Target, a DUF1413 domain-containing protein from the Burkholderia cepacia complex: MLKIEANLPDDLAAALLTAAANEEMSIEEFAIHVFREHLKVSSPAPADIFMSALVMAIEVAGYQPHGKEFVLADLIEPTTWSLLEPGQRKQIGKKFRQKVEKDGVAKFVRRRSDNHAVYARA

Starting minibinder: SEEEELKELAERLGFDPESQAEFQRLLARYRRVKENGSLEEIVRFRKEMVEFVEKNIKKIKTREALVLLVNLVNKFWVAIMRKLFQ

Every structure here, and every effect of a swap on binding, is computed rather than measured.

## Variant 1: E54→D

In the starting design, E54 on binder helix 3 only grazes target T79. With E54→D, predicted binding is essentially unchanged. The shorter acid grazes the same residue, and a new salt bridge between binder R63 and target D48 brings no clear benefit. The starting design remains the current lead.

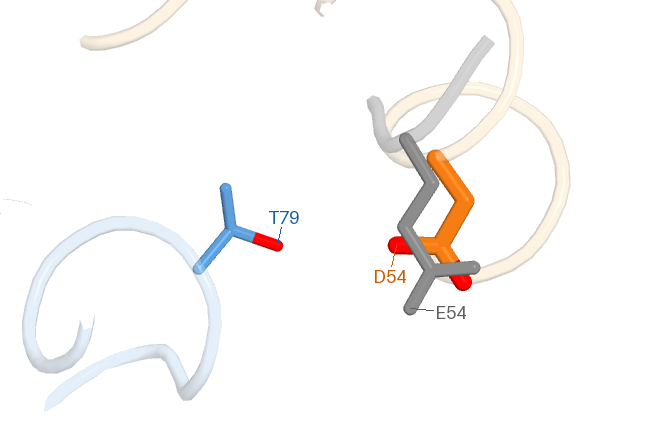
E54→D near target T79, with the old side chain gray, the new one orange and target residues blue. The close-ups each come from a single predicted structure, whose polar contacts are dashed; the text goes by what most predictions agree on, which may be fewer bonds.

## Variant 2: R63→L and R82→Q

Two arginines on binder helix 4 change together: R63 lies against target P46, and R82 against target Y63. The pair is predicted to weaken binding. The variant cannot be placed reliably on the target, and this result alone cannot separate the two swaps.

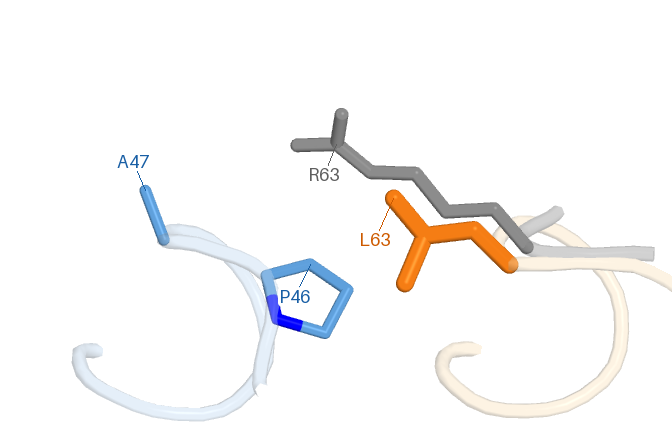
R63→L near target P46 and A47, with the variant overlaid on the earlier design's pose.

## Variant 3: R63→L

R63→L now comes alone, replacing the arginine beside target P46. Predicted binding is again reduced, with no dependable model of the complex. Leucine may lack the reach or positive charge that suits a site near target D48.

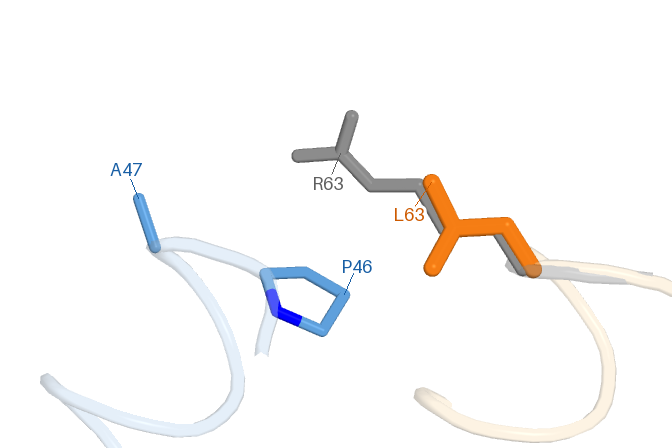
R63→L near target P46 and A47, overlaid on the earlier design's pose.

## Variant 4: I57→N

I57→N puts a polar amide on binder helix 3, where isoleucine touches target L83. Predicted binding holds about level, so the swap is not kept. N57 rests on target T79 while binder L66 picks up target L83, which may compensate.

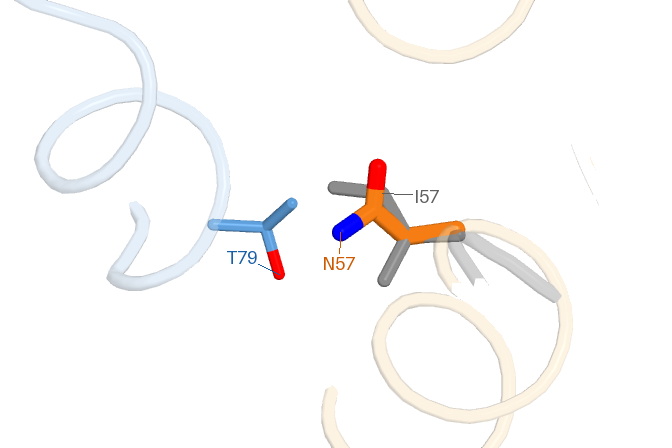
I57→N near target T79, with the old binder overlaid on the new pose.

## Variant 5: R82→L

R82→L replaces the helix 4 arginine lying against target Y63. The variant is expected to be a weaker binder, and its placement is uncertain. A shorter, purely hydrophobic side chain seems a poor substitute beside this tyrosine.

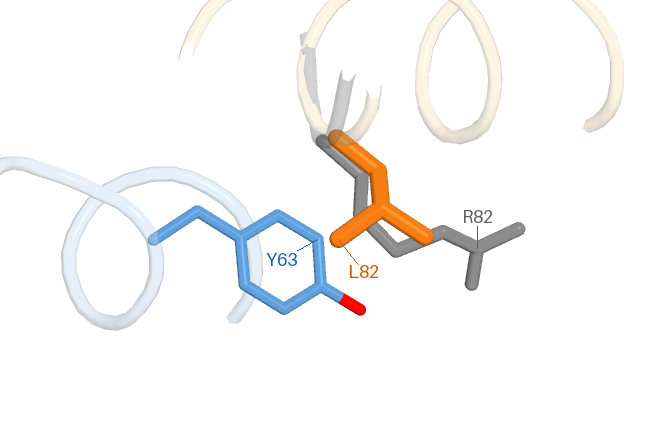
R82→L beside target Y63.

## Variant 6: V53→A

V53→A trims a helix 3 side chain that presses against target T79. Predicted binding is greatly improved, and this becomes the current lead.

A53 still touches target T79, now joined by binder I57. Binder V50 reaches target P78, and binder R63 forms a salt bridge with target D48. Binder N71 loses its hydrogen bond to target S52, and binder V78 its contact with target E59. The small, helix-favoring alanine probably lets helix 3 settle closer to the target.

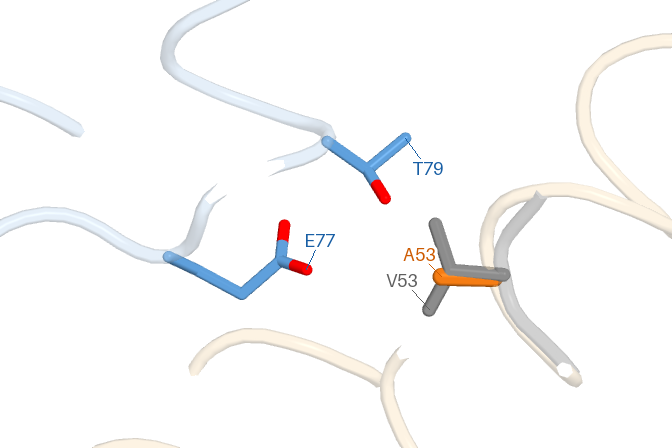
V53→A near target E77 and T79, with the old binder overlaid on the new pose.

## Variant 7: A53→L

A53→L enlarges the same side chain against target T79. Predicted binding falls sharply, and no reliable arrangement emerges. With alanine ahead of both valine and leucine, space here appears tight.

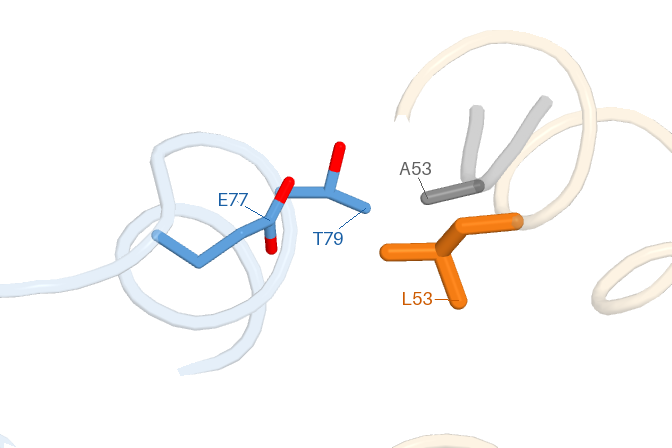
A53→L near target E77 and T79.

## Variant 8: N74→D

N74, on binder helix 4, hydrogen-bonds to target S52 and T80 and touches target M56. N74→D is predicted to weaken binding. Aspartate keeps these contacts but brings a negative charge close to target E77, so repulsion is the likely cost.

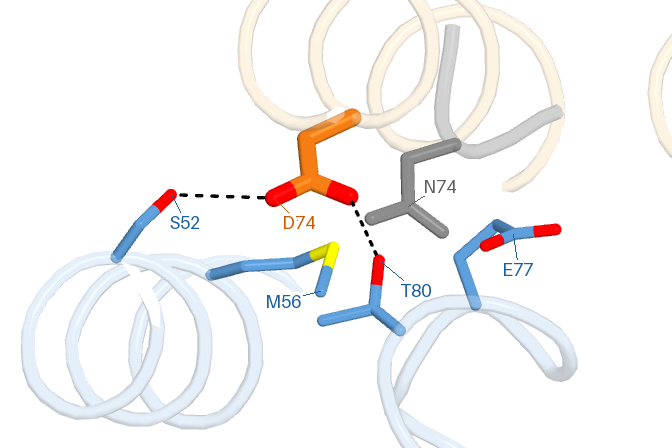
N74→D among target S52, M56, E77 and T80.

## Variant 9: L27→M

L27→M alters a residue on binder helix 2 with no consistent target contact. Predicted binding stays much the same, and the swap is dropped. Methionine makes no lasting contact either, as fits a position away from the interface.

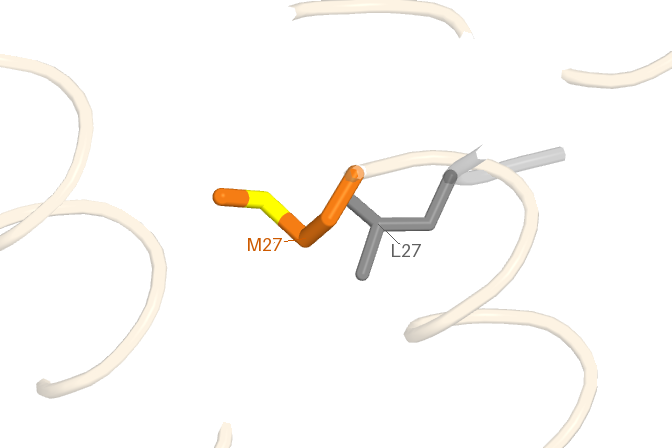
L27→M, with no target residue near enough to draw.

## Variant 10: M81→R and F85→V

Near the end of binder helix 4, M81 touches target V60, and F85 lies across target Y63, Q64, P65 and K68. Swapping both gives what is expected to be a much weaker binder, with no trustworthy pose. A charge against valine and the loss of a broad ring could each hurt, but neither is isolated.

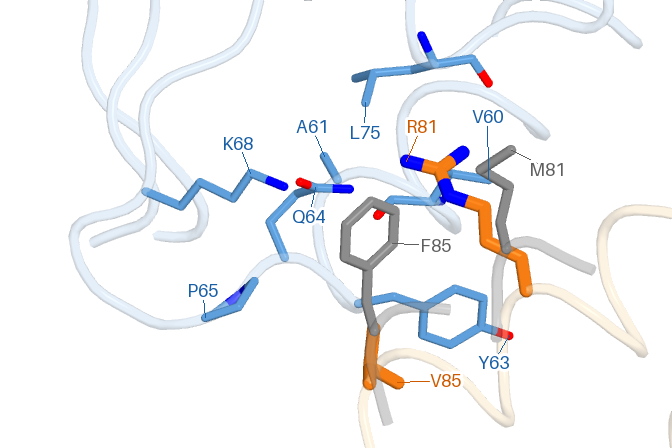
M81→R and F85→V near target V60, Y63, Q64, P65 and K68, overlaid on the earlier design's pose.

## Variant 11: L66→F and R82→L

On binder helix 4, L66 sits against target I49, while R82 now both touches and hydrogen-bonds to target Y63. With the two swaps, predicted binding is greatly reduced and the complex cannot be modelled confidently. R82→L was unfavorable alone in the starting design. Phenylalanine may add crowding, though its share is unknown.

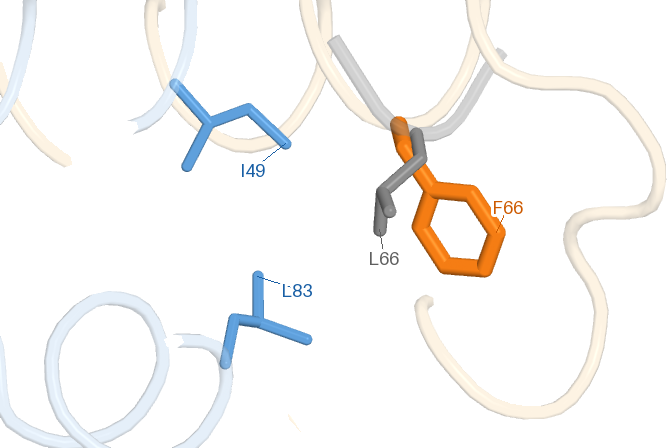
L66→F near target I49 and L83.

## Variant 12: N71→Y

N71→Y places a ring on binder helix 4 where asparagine now only brushes target S52. The swap is predicted to strengthen binding and joins A53 in the current lead. Y71 lies against target S52, plausibly filling space that the shorter residue left open.

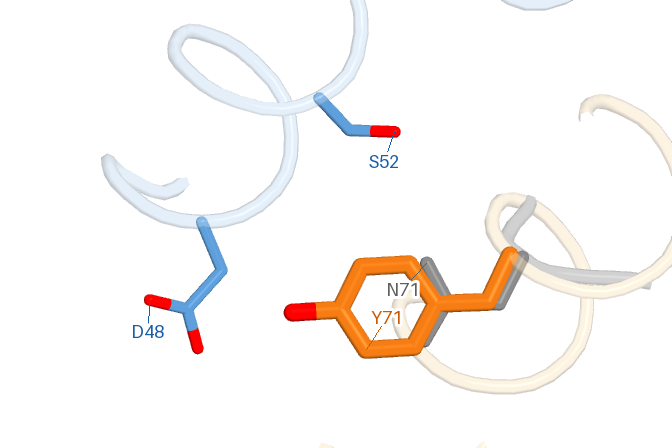
N71→Y near target D48 and S52.

## Variant 13: N74→L

N74→L replaces the amide that hydrogen-bonds to target S52 and T80 and touches target M56. Predicted binding is reduced. Leucine touches all three, and binder V70 gains target T80, but the hydrogen bonds are gone and binder Y71 loses target S52. Taken with N74→D, this suggests the site prefers a polar but neutral side chain.

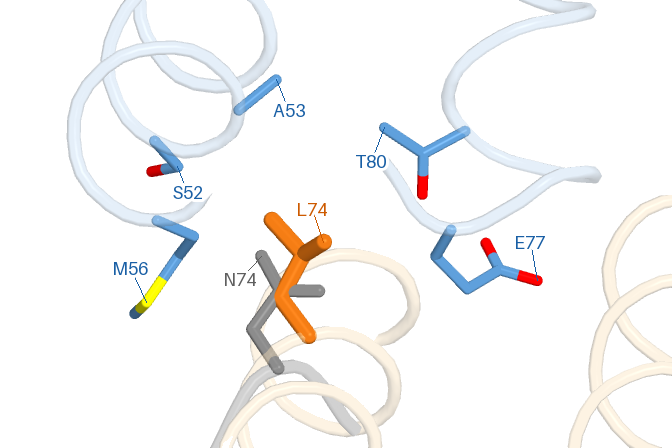
N74→L among target S52, A53, M56, E77 and T80.

## Variant 14: V78→A

V78→A shrinks a helix 4 residue that rests on target Y63. A weaker binder is expected. Alanine only skims target E59 and Y63, so valine's bulk is probably needed to span this gap.

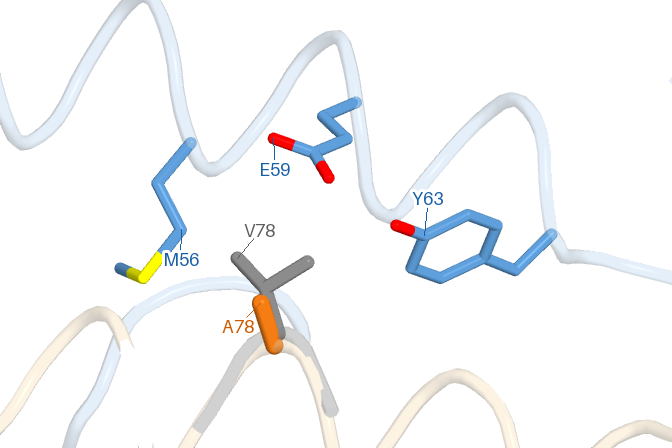
V78→A near target M56, E59 and Y63.

## Variant 15: W77→L

W77, on binder helix 4, nestles among target M56, L75, I76, E77 and P78 and hydrogen-bonds to the backbone of target L75. W77→L is predicted to weaken binding severely, leaving no reliable pose. Leucine offers neither the broad indole surface nor its hydrogen-bond donor, which suggests that tryptophan anchors the interface.

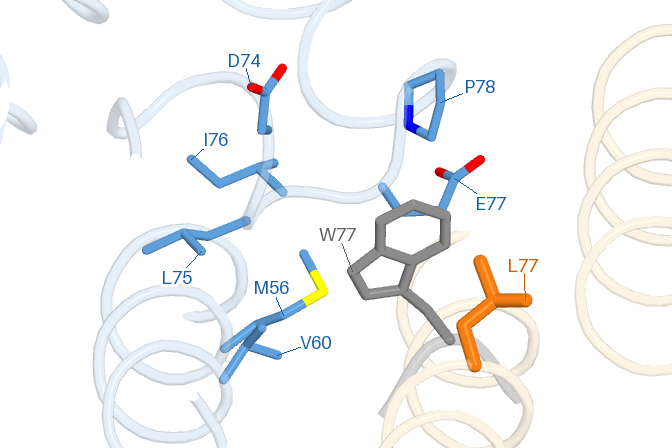
W77→L near target M56, L75, I76, E77 and P78, overlaid on the earlier design's pose.

## Variant 16: R82→M

R82→M puts a long, uncharged side chain where arginine touches and hydrogen-bonds to target Y63. Predicted binding drops. Methionine keeps the contact without the hydrogen bond, and binder F85 loses its contact with target Y63. As leucine also fared worse, arginine's long, charged side chain seems to supply something that hydrophobic contact cannot.

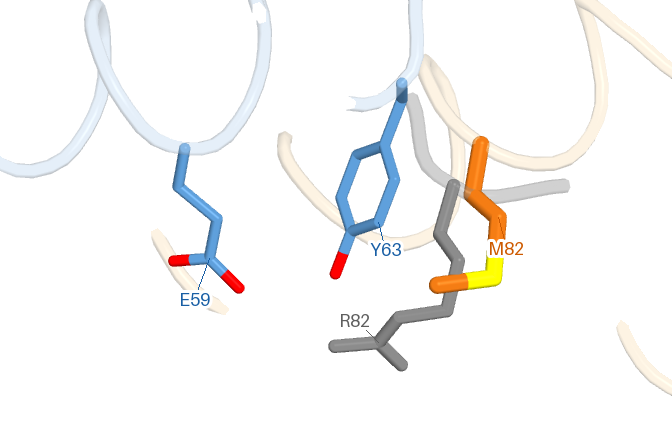
R82→M near target E59 and Y63.

## Variant 17: I57→V and F85→Y

Binder I57 touches target T79 and L83, and binder F85 covers target Y63, Q64, P65 and K68. With both swapped, predicted binding is improved, and the pair is carried into the current lead.

V57 keeps only target T79, against which binder E54 now also rests. Y85 still covers target Y63, Q64 and P65 and hydrogen-bonds to target K68. That bond, a closer fit of helix 3, or both could explain the gain.

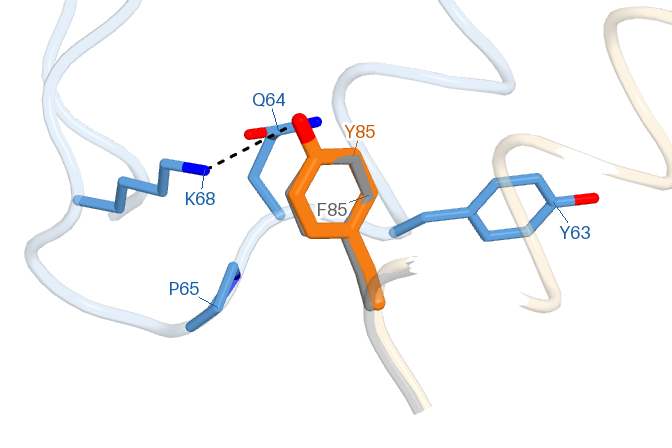
F85→Y near target Y63, Q64, P65 and K68.

## Variant 18: Y71→R and Y85→S

Binder Y71 lies on target S52, while binder Y85 covers target Y63, Q64 and P65 and hydrogen-bonds to target K68. Replacing both leaves predicted binding about unchanged, and the current lead stands.

R71 has no consistent target contact, and binder E54 loses target T79. S85 touches target Y63 and hydrogen-bonds to target Q64. That bond may compensate, but the contacts do not fully explain why losing both rings costs so little.

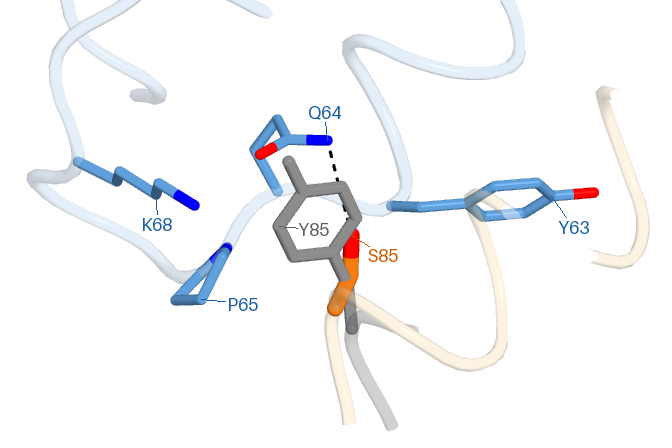
Y85→S near target Y63, Q64, P65 and K68.

## Variant 19: V57→L and Y85→F

V57→L enlarges the binder residue on target T79, and Y85→F removes the hydroxyl from the ring that hydrogen-bonds to target K68. The variant is expected to bind far more weakly.

L57 contacts target L83 instead of T79, binder E54 loses target T79, and binder L66 loses target L83. F85 keeps its neighbors but not the hydrogen bond. A displaced helix 3 and the missing bond may both contribute.

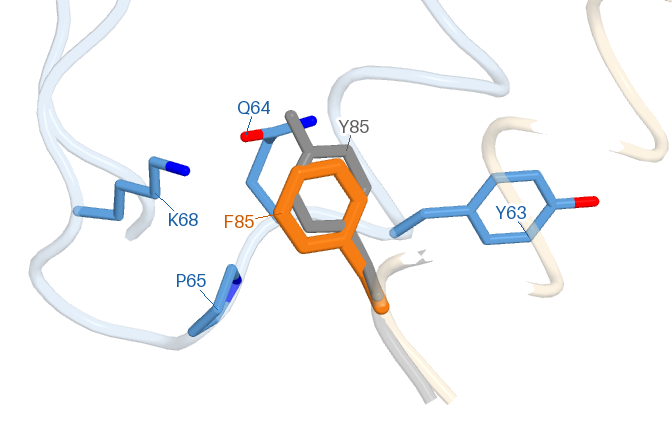
Y85→F near target Y63, Q64, P65 and K68.

## Final design

Variant 17 is the best overall. It carries V53→A, I57→V, N71→Y and F85→Y, has a confidently modelled interface, and is predicted to bind far more strongly than the starting design.

Final sequence: SEEEELKELAERLGFDPESQAEFQRLLARYRRVKENGSLEEIVRFRKEMVEFAEKNVKKIKTREALVLLVYLVNKFWVAIMRKLYQ

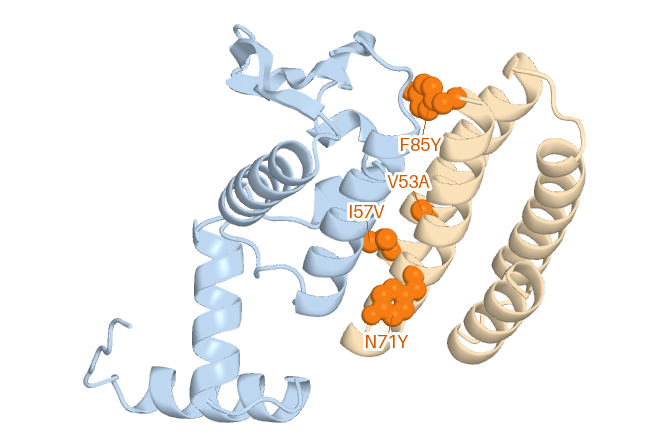
The whole final complex, with the target pale blue, the binder pale orange and side chains that differ from the start as orange spheres.

## What this target wants

The predictions favor an interface carried by binder helix 4. They call for tryptophan at binder position 77, against target M56 and L75 through P78, and a neutral asparagine at 74 to hydrogen-bond with target S52 and T80. Valine is preferred to alanine at binder position 78, and arginine is favored at 63 and 82, beside target P46 and Y63 respectively. Binder L66, V67 and V70 cover target I49, and binder M81 covers target V60, though none was tested alone.

On binder helix 3, the predictions favor a small residue facing target T79, with alanine at 53 giving the largest gain. Valine at 57 and tyrosine at 85 are supported only as a pair. Tyrosine at 71 helps too, although both tyrosines could be replaced together with little predicted change.

The swaps to avoid in the binder are bulk at 53, an acid or leucine at 74, and leucine at 63, 77 or 82, along with methionine at 82. The pairs M81→R with F85→V, and V57→L with Y85→F, are also predicted to be very costly.